The most distinctive residue of this site is a lone arginine, the only one on a surface otherwise rich in lysines, alanines and small polar groups. It belongs to acetyl-CoA acetyltransferase from Acetobacteraceae, and the binder facing it is an antibody Fv with two chains, VH and VL. All structures and binding effects below are computed, not measured, and only experiments could confirm them. Residues are counted sequentially along each chain shown, not by an antibody numbering scheme.

Target: MALTLQSAPAIATTVHSSDDAAVKAVTEQFATDLAKGDLKAISLLYTGDAKLLPPNATAISGRAAILTYFKKNLRPDLVARAKFSHYEIYGGGDAATSMSEMEMYDGKGRVVERGRQIIVLIKQGGEWKIHRDMWSDNTPTMACN

Starting antibody: VH: EVQLVESGGGLIQPGGSLRLSCAASGFEDNDDEGSWVRQAPGKGLEWVSVIYSVGSTYYADSVKGRFTISRDNSKNTLYLQMSSLRAEDTAVYYCARLTFTGEIYWGQGTMVTVSS VL: DIQMTQSPFTLSASVGDRVTITCRASQSTGLPYNWYQQKPGKAPKLLIYAADDRASGVPSRFSGSESGTDFTLTISSLQPEDFATYYCQQFFNDPWTFGQGTKVEIK

Folding the sequences together gives this model.
């Protein structure tokens, strides 16, 4: 019984866990900044040449275009809060991926968007930043019938 | 207060090379995107190239492999190295800089004429 | 690439007229576009960004709107200084693309 407990190489796993926490923290910072309505701070979580890959639209290239997208689509009067859950994080060192489930809420706590997100992150100047951001939208769309 | 001044244009023979410069003043950070946009006489605006703040570059298909955009942040200057010039490259070349907040500034342009 | 189709190509108008210029994108970006004014021998001047936000110092007679892939620049009462060429532009996707231009001429 004591052999199996002492032979576990938990130390090596712990070193890679610190990258996972730092990568997760970027998405959690997105939620924090959204709750403040600070779209400029959100855009700074992205690399200068990042791309958004929204459903049913072309890619949005560069941080300035991304901020313009957020001003239109994350307007503070319509979206008050975001929740990210079920993280799966792979990689580390200089590049990582993070997958999560997301929900967006208005000021009355109603869900206004649900989806799944996968992001590519790269490390720039010691900081993890979002380089590619793709999501699906599983919020039911009201069809004109 | 932001000023962009292009230089380096002129008359050149086909197959020749030129280097355009765009000196900026009034910018205080390096988060902007730098672009070159050209306008042939009597024609509309055509995007040529972009360099992002982090150094990545993209080019119009018509100039790929012949033109190179670069930037020197210590001099606050954009460059366009043009080689293998053709008659269809004849245009006024504008530099443009797009700020983080979506404002765009243009230089006054420099004329490049490619003629035998 | 996103193609920008601008109409009309040329427009003749008198001072005081309401002028409307339309730009259609070949596919949706989910984002509104920019409008520029250009006078002969001068660099383009930003008028409208993000479809409906006037740039600093631009008179209120200039306005922009969008519907789907259609973007509209309106000059509510044309002034003598408004005779120029106007361009729409997308800057959200590489490469940037411009409309062909609309020349507004005195009637």
């Amino acid at each position: 019984m004591a052999l199996t407990l002492q032979s576990a190489p938990a130390i090596a796993t712990t070193v890679h866990s610190s990258d996972d926490a730092a990568v997760k923290a970027v998405t959690e910072q997105f939620a924090t900044d959204l709750a403040k309505g600070d779209l400029k701070a959100i855009s700074l979580l992205y690399t200068g040449d990042a791309k958004l890959l929204p459903p049913n639209a072309t890619a949005i290239s560069g941080r300035a275009a991304i901020l313009t997208y957020f001003k239109k689509n994350l307007r503070p009067d319509l979206v008050a809060r975001a929740k990210f859950s079920h993280y799966e994080i792979y990689g580390g060192g200089d590049a990582a991926t993070s997958m999560s489930e997301m929900e967006m809420y208005d000021g009355k706590g109603r869900v206004v968007e649900r989806g799944r997100q996968i992001i590519v992150l790269i490390k720039q100047g010691g900081e993890w930043k979002i380089h590619r951001d793709m999501w699906s939208d599983n919020t039911p769309t009201m069809a004109c019938n | 207060e932001v000023q962009l001044v292009e230089s380096g244009g002129g008359l050149i023979q086909p197959g020749g090379s030129l280097r355009l410069s765009c000196a900026a003043s009034g910018f205080e950070d390096n988060d902007d995107e730098g672009s070159w946009v050209r306008q042939a006489p009597g024609k509309g605006l055509e995007w040529v190239s972009v360099i992002y703040s982090v150094g990545s570059t993209y080019y119009a298909d018509s100039v790929k492999g012949r033109f190179t955009i670069s930037r020197d942040n210590s001099k606050n200057t954009l460059y366009l190295q043009m080689s293998s010039l053709r008659a269809e490259d004849t245009a006024v070349y504008y530099c443009a800089r797009l700020t983080f907040t979506g404002e765009i500034y243009w230089g006054q342009g420099t004329m490049v004429t490619v003629s035998s | 690439d996103i193609q920008m189709t601008q109409s009309p190509f040329t427009l003749s108008a008198s001072v005081g007229d309401r002028v409307t210029i339309t730009c259609r994108a070949s596919q949706s970006t989910g984002l509104p576009y920019n409008w520029y004014q250009q006078k002969p021998g001068k660099a383009p001047k930003l008028l409208i960004y993000a479809a409906d936000d006037r740039a600093s110092g631009v008179p209120s007679r200039f306005s922009g709107s969008e519907s789907g892939t259609d973007f509209t620049l309106t000059i509510s009462s044309l002034q003598p200084e408004d005779f120029a060429t106007y361009y729409c532009q997308q800057f959200f996707n590489d490469p940037w693309t411009f409309g062909q231009g609309t020349k507004v001429e005195i009637k």

The arginine is target Arg63. In the starting model it forms a salt bridge with VH Asp31. Nearby lie target Ala64 and Ala65, the lysines Lys71 and Lys72, and a loop running from Thr58 to Gly62. Each design below alters the incumbent, meaning the best antibody so far.

### Design 1: VH Y52L and VL L31I

Q: What is the net effect on predicted binding when the incumbent takes Y52L in CDR-H2 of VH and L31I in CDR-L1 of VL?

A: A large net loss in predicted binding, so the starting antibody remains the incumbent. VH Tyr52 lies against target Gly48, Asp49 and Gly62, while VL Leu31 touches target Ile60, Thr68 and Tyr69. The altered interface can't be modelled reliably, so the new contacts are unknown. Losing the tyrosine's aromatic ring may matter, but the two changes aren't separated.

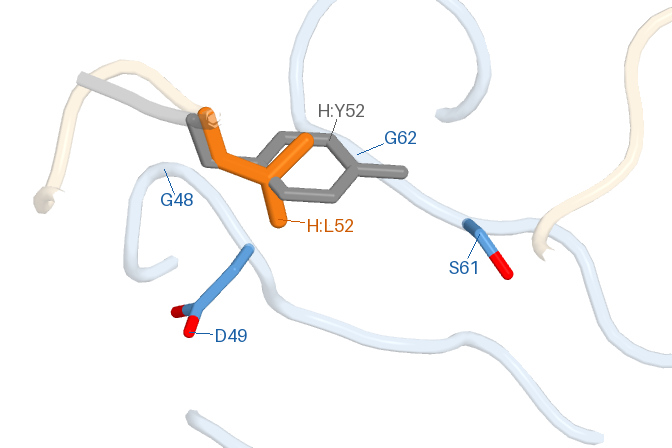
Close-up of VH Y52L laid onto the earlier design's pose, old side chain gray and new one orange, with target Gly48, Asp49, Ser61 and Gly62 in blue. In every panel, a dashed line is a polar contact in that particular model; the text follows the consensus of the predictions, so the two can differ.

### Design 2: VH D31L and VL T29D

Q: Is predicted binding gained or reduced with D31L in CDR-H1 of VH and T29D in CDR-L1 of VL?

A: Reduced, by a large margin, and the incumbent stays. VH Asp31 holds target Arg63 through a salt bridge, which an uncharged leucine can't form; that probably contributes. VL Thr29 has only slight contact with target Ala57, Thr58 and Ile60. No dependable model shows what either new residue does, so the aspartate at VL 29 may share the blame.

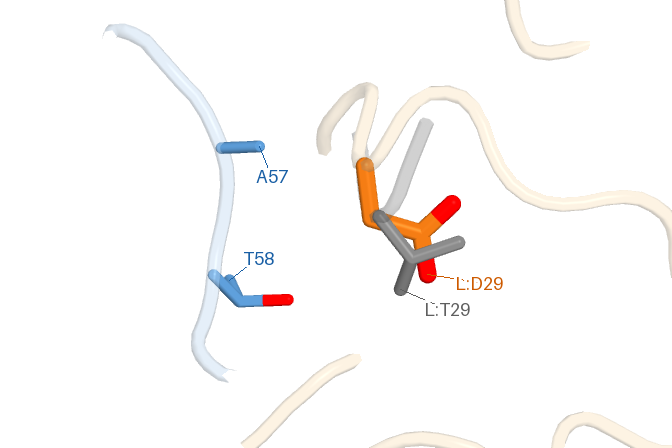
Close-up of VL T29D laid onto the earlier design's pose, with target Ala57 and Thr58.

### Design 3: VH V54Y, VL Q27N and VL F92S

Q: Is the predicted binding of the antibody lower or higher after V54Y in CDR-H2 of VH, with Q27N in CDR-L1 and F92S in CDR-L3 of VL?

A: Lower, and the incumbent is kept. VH Val54 touches target Asp49, and VL Gln27 touches target Thr58. VL Phe92 does more: its backbone hydrogen-bonds to the backbone of target Ser61, and it also contacts target Ala65 and Thr68. Serine is far smaller and lacks the ring, a plausible cost, though the new interface is unresolved and three changes are mixed.

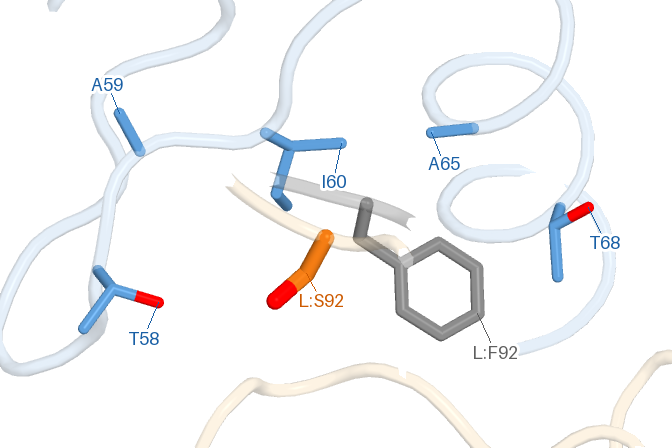
Close-up of VL F92S with target Thr58, Ala59, Ile60, Ala65 and Thr68.

### Design 4: VL D94E

Q: What is the net effect on predicted binding when the incumbent takes D94E in CDR-L3 of VL?

A: A net gain in predicted binding, and this design becomes the incumbent. VL Asp94 forms a salt bridge with target Lys51. Glu94 keeps that bridge and adds a hydrogen bond to target Ser61. Glutamate has the same charge on a longer side chain, which probably lets it serve both partners. Elsewhere, VH Glu33 gains a hydrogen bond to the backbone of target Ala64.

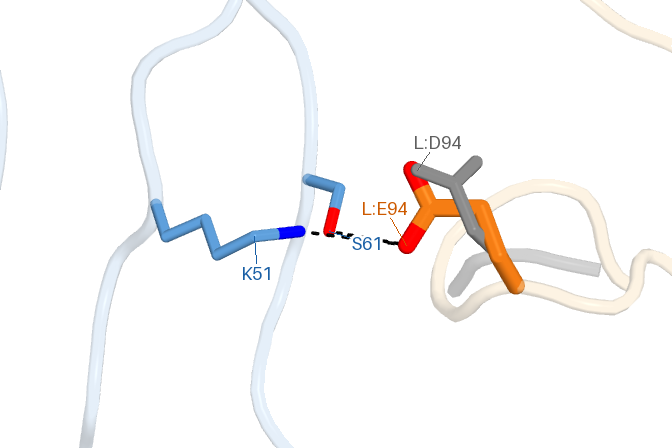
Close-up of VL D94E with target Lys51 and Ser61.

### Design 5: VH Y52R and VH T101V

Q: Is predicted binding gained or reduced with Y52R in CDR-H2 and T101V in CDR-H3, both in VH?

A: Reduced; the incumbent stands. VH Tyr52 rests on target Asp49, Ser61 and Gly62, whereas Arg52 makes only slight contact there and forms no salt bridge with Asp49. Val101 does gain contact with target Leu67, but VH Glu33 loses its hydrogen bond to Ala64. The likeliest reason is the loss of tyrosine's broad aromatic surface, though the pair was tested together.

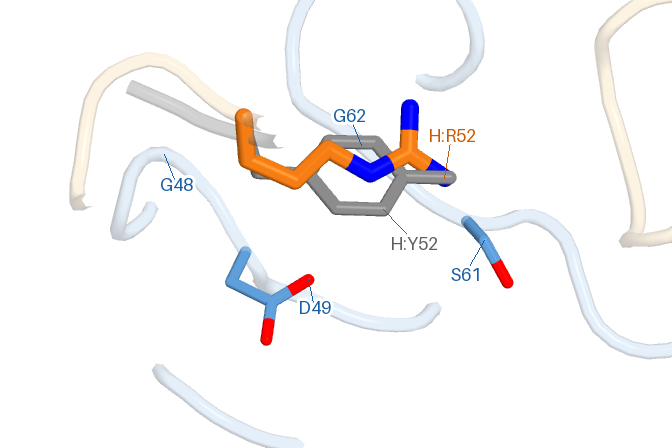
Close-up of VH Y52R with target Gly48, Asp49, Ser61 and Gly62.

### Design 6: VH V54N, VH F100L and VL P32I

Q: Is predicted binding lower or higher after V54N in CDR-H2 and F100L in CDR-H3 of VH, plus P32I in CDR-L1 of VL?

A: Higher, and this design is the new incumbent. VH Asn54 keeps valine's contacts with target Gly48 and Asp49 and adds a hydrogen bond to Asp49, as a polar side chain can. VL Ile32 touches target Ile60, Ala65, Thr68 and Tyr69, where Pro32 touched only Thr68. VH Leu100 gives up Ala64 and Leu67 but keeps Lys40 and Arg63. The share of each change is unknown.

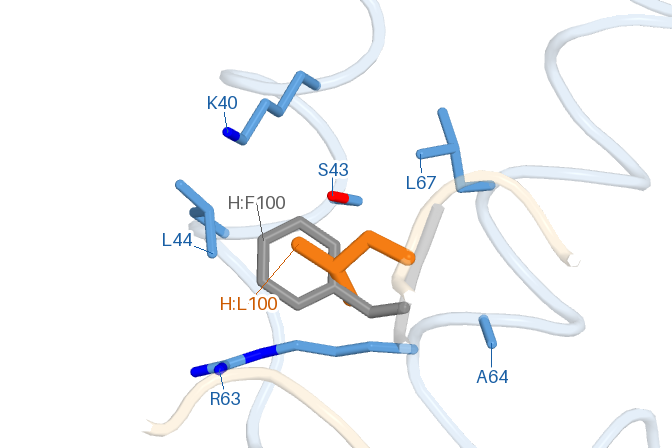
Close-up of VH F100L with target Lys40, Ser43, Leu44, Arg63, Ala64 and Leu67.

### Design 7: VL G30V and VL L31N

Q: What is the net effect on predicted binding when the incumbent takes G30V and L31N, neighbors in CDR-L1 of VL?

A: A net gain in predicted binding; this design takes over as the incumbent. VL Gly30 has no lasting contact with the target, while Val30 meets target Ile60 and Tyr69. Asn31 retains leucine's contact with target Lys72 and adds a hydrogen bond to Asn73. A nonpolar residue facing nonpolar surface and a polar one facing a polar partner both seem suitable, but the gain belongs to the pair.

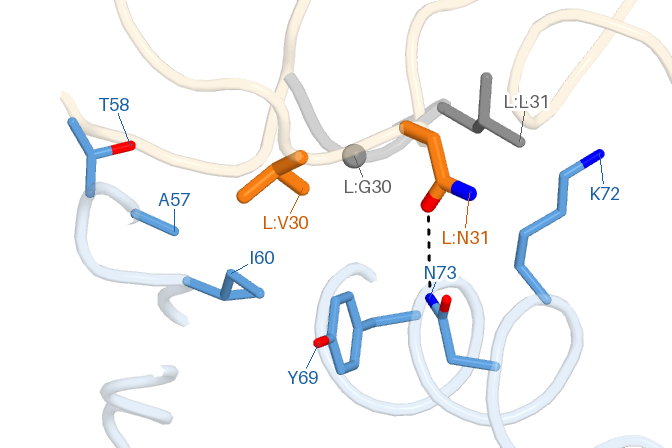
Close-up of VL L31N and G30V with target Ala57, Thr58, Ile60, Tyr69, Lys72 and Asn73.

### Design 8: VH E33Y and VL S28Q

Q: Is predicted binding gained or reduced with E33Y in CDR-H1 of VH and S28Q in CDR-L1 of VL?

A: Reduced, heavily, so the incumbent holds. The contacts alone don't explain this: VH Tyr33 hydrogen-bonds to more of the target backbone, from Ser61 through Ala65, than Glu33 does at Arg63 and Ala64. One possible cost is the loss of a negative charge beside Arg63. VL Gln28 also loses serine's hydrogen bond to target Thr58.

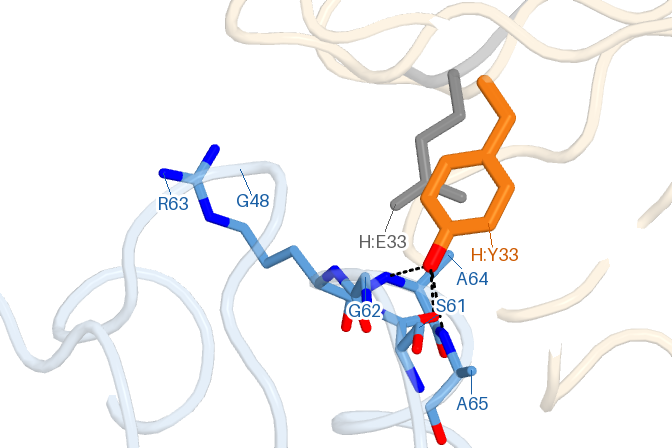
Close-up of VH E33Y with target Gly48, Ser61, Gly62, Arg63, Ala64 and Ala65.

### Design 9: VH E33L and VL Q27N

Q: Is predicted binding lower or higher after E33L in CDR-H1 of VH and Q27N in CDR-L1 of VL?

A: Much lower; the incumbent is retained. VH Leu33 has no lasting contact with the target, so the hydrogen bonds to the backbone of Arg63 and Ala64 vanish, as expected for a side chain that can't hydrogen-bond. VL Asn27 is left with a slight touch on target Thr58. New contacts with target Lys72 from VL Asn31 and Glu66 don't make up the difference.

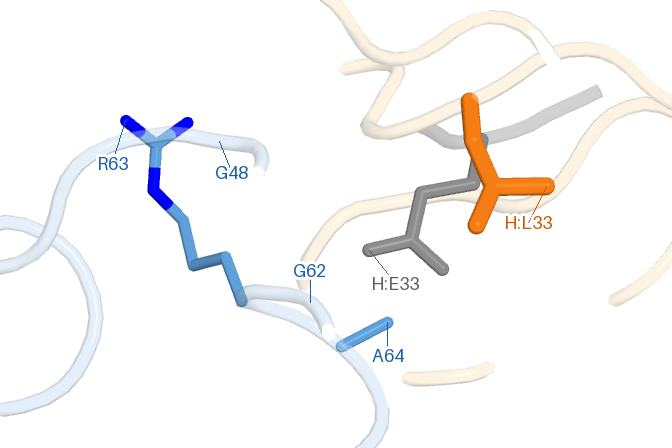
Close-up of VH E33L with target Gly48, Gly62, Arg63 and Ala64.

### Design 10: VH L98E

Q: What is the net effect on predicted binding when the incumbent takes L98E in CDR-H3 of VH?

A: A net loss in predicted binding, and the incumbent stays. Both VH Leu98 and Glu98 touch target Ala64, but a charged side chain probably suits that small nonpolar residue less well. Nearby, VH Leu100 loses target Leu44 while gaining Ala64, and the backbone of VH Thr101 loses its hydrogen bond to target Lys71.

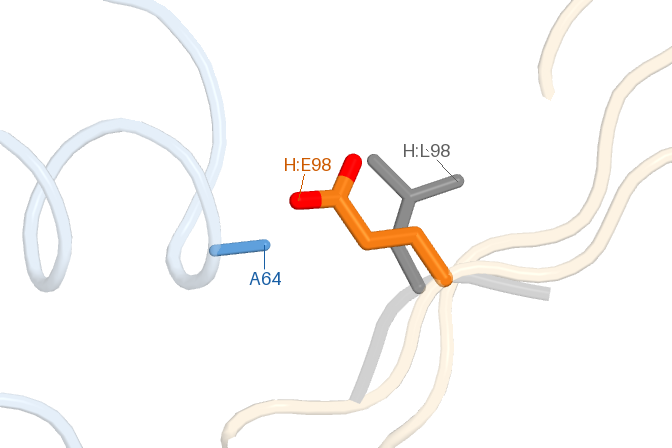
Close-up of VH L98E with target Ala64.

### Design 11: VL S28G

Q: Is predicted binding gained or reduced with S28G in CDR-L1 of VL?

A: Neither; it is essentially unchanged, and the incumbent is kept. VL Ser28 hydrogen-bonds to target Thr58, and Gly28, having no side chain, can only brush against it. The neighboring VL Thr29 gains a hydrogen bond to the backbone of target Asn56, which may offset the loss.

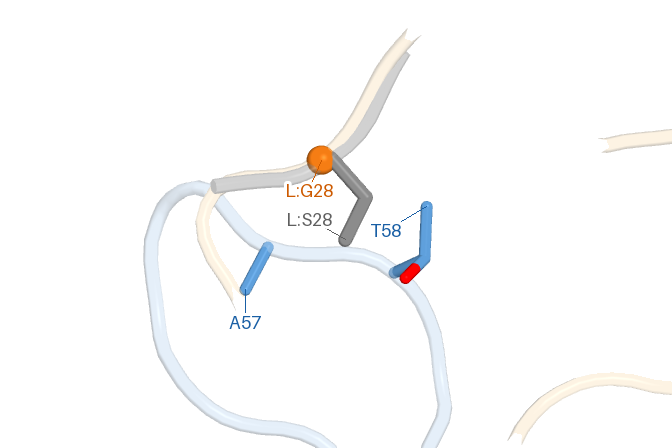
Close-up of VL S28G with target Ala57 and Thr58.

### Design 12: VL N31T

Q: Is predicted binding lower or higher after N31T in CDR-L1 of VL?

A: Lower, so the incumbent remains. VL Asn31 contacts target Lys72 and hydrogen-bonds to Asn73; Thr31 keeps neither. Threonine is polar too, but its shorter side chain may not reach. VH Glu33 and VL Ile32 and Phe91 also lose some contacts with the target helix.

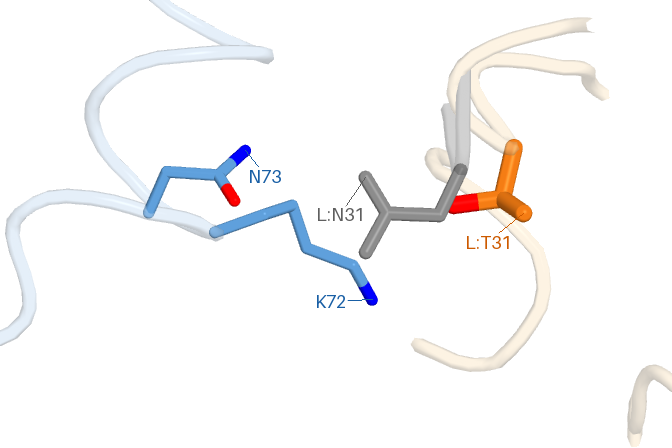
Close-up of VL N31T with target Lys72 and Asn73.

### Design 13: VH G102L and VL T29I

Q: What is the net effect on predicted binding when the incumbent takes G102L in CDR-H3 of VH and T29I in CDR-L1 of VL?

A: A net gain in predicted binding, and this design becomes the incumbent. VH Gly102 only grazes target Lys71, whereas Leu102 covers target Ala64, Leu67, Thr68 and Lys71. Added nonpolar surface is the likely benefit. VL Ile29 makes no lasting contact, yet its effect isn't isolated. VL Asn31 also gains a hydrogen bond to the backbone of target Thr68.

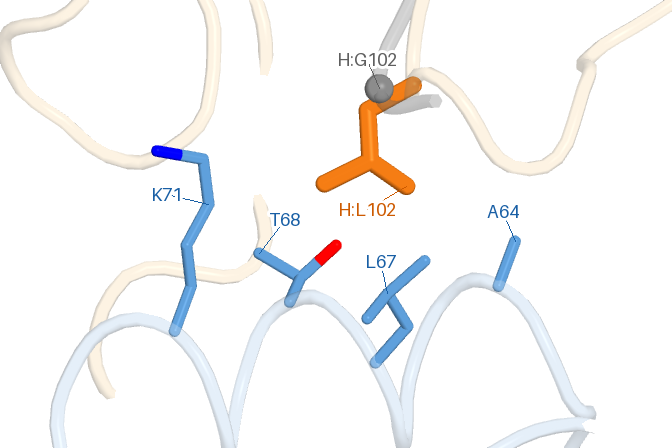
Close-up of VH G102L with target Ala64, Leu67, Thr68 and Lys71.

### Design 14: VH E33G and VL F92L

Q: Is predicted binding gained or reduced with E33G in CDR-H1 of VH and F92L in CDR-L3 of VL?

A: Reduced; the incumbent stays. VH Gly33 has no side chain to hydrogen-bond to the backbone of target Arg63 and Ala64. VH Asp32 takes over the salt bridge with Arg63 from Asp31, but that doesn't rescue the design. VL Leu92 keeps the backbone pairing with target Ser61 and loses only Ala59, so the missing glutamate looks the likelier cause, without proof.

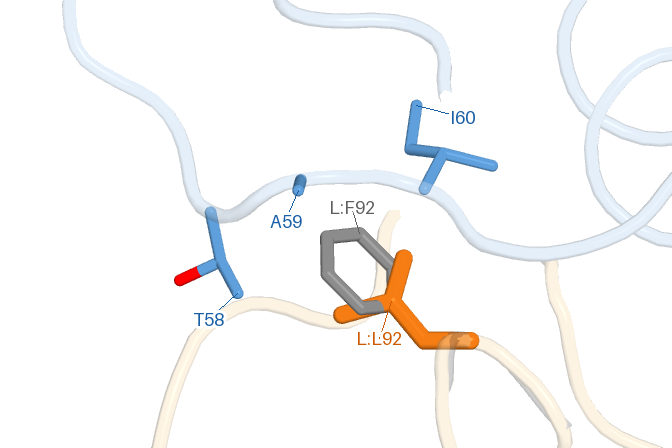
Close-up of VL F92L with target Thr58, Ala59 and Ile60.

### Design 15: VL D53Y

Q: Is predicted binding lower or higher after D53Y in CDR-L2 of VL?

A: Neither; it is essentially the same, and the incumbent is unchanged. VL Asp53 forms a salt bridge with target Lys71. Tyr53 can't, but it still lies against that lysine, and this contact may compensate for the lost charge pair.

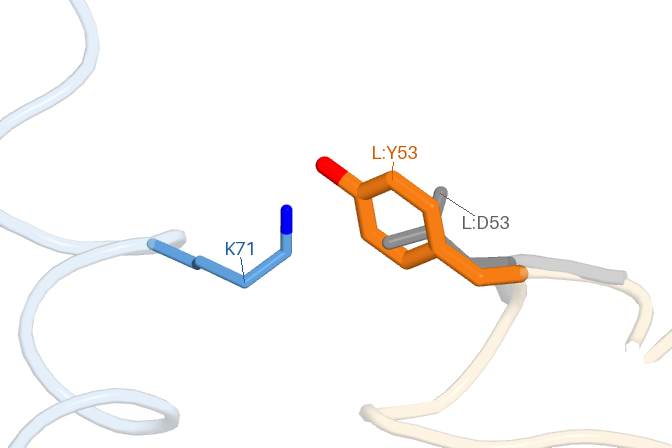
Close-up of VL D53Y with target Lys71.

### The best antibody and what the site wants

The best antibody overall is design 13, predicted to bind far better than the start. It carries V54N, F100L and G102L in VH, and T29I, G30V, L31N, P32I and D94E in VL.

Final antibody: VH: EVQLVESGGGLIQPGGSLRLSCAASGFEDNDDEGSWVRQAPGKGLEWVSVIYSNGSTYYADSVKGRFTISRDNSKNTLYLQMSSLRAEDTAVYYCARLTLTLEIYWGQGTMVTVSS VL: DIQMTQSPFTLSASVGDRVTITCRASQSIVNIYNWYQQKPGKAPKLLIYAADDRASGVPSRFSGSESGTDFTLTISSLQPEDFATYYCQQFFNEPWTFGQGTKVEIK

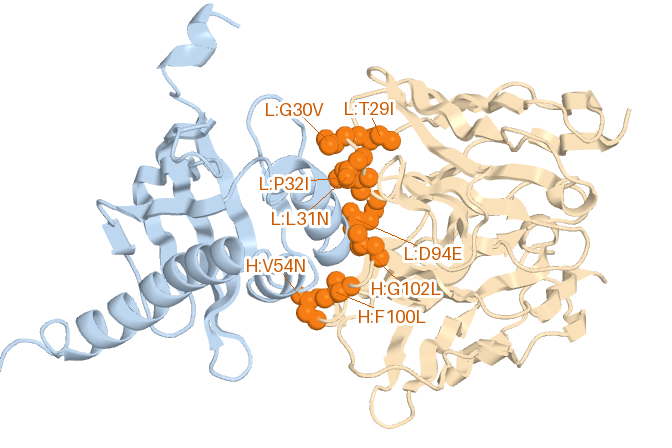
The whole final complex, target pale blue and binder pale orange, with side chains that differ from the start shown as orange spheres.

Q: What does this target want from a binder?

A: Around target Arg63 and Ala64, the predictions favor acids in CDR-H1: Asp31 for the salt bridge and Glu33 for the backbone hydrogen bonds. Tyrosine, leucine and glycine at VH 33 all came with losses, though always alongside another change. At VH 52 they favor tyrosine over leucine or arginine, again from paired tests. Asparagine at VH 54 suits Asp49, with its credit shared.

CDR-H3 calls for nonpolar side chains facing the target helix. Leucine at VH 98 is backed by a single-change test against glutamate; leucines at VH 100 and 102 come from winning combinations.

In VL, the clearest evidence supports Glu94, reaching Lys51 and Ser61, and Asn31, which outperforms threonine near Lys72 and Asn73. Nonpolar Val30 and Ile32 look favorable near Ile60, and Phe92 looks worth keeping, but none of these was isolated. VL 28 tolerates glycine and VL 53 tolerates tyrosine, so those positions seem to offer freedom.

What the predictions advise against is removing the acids near Arg63, placing a charge against Ala64, or trading Tyr52 away. They also caution that more contacts don't guarantee stronger predicted binding, as tyrosine at VH 33 shows.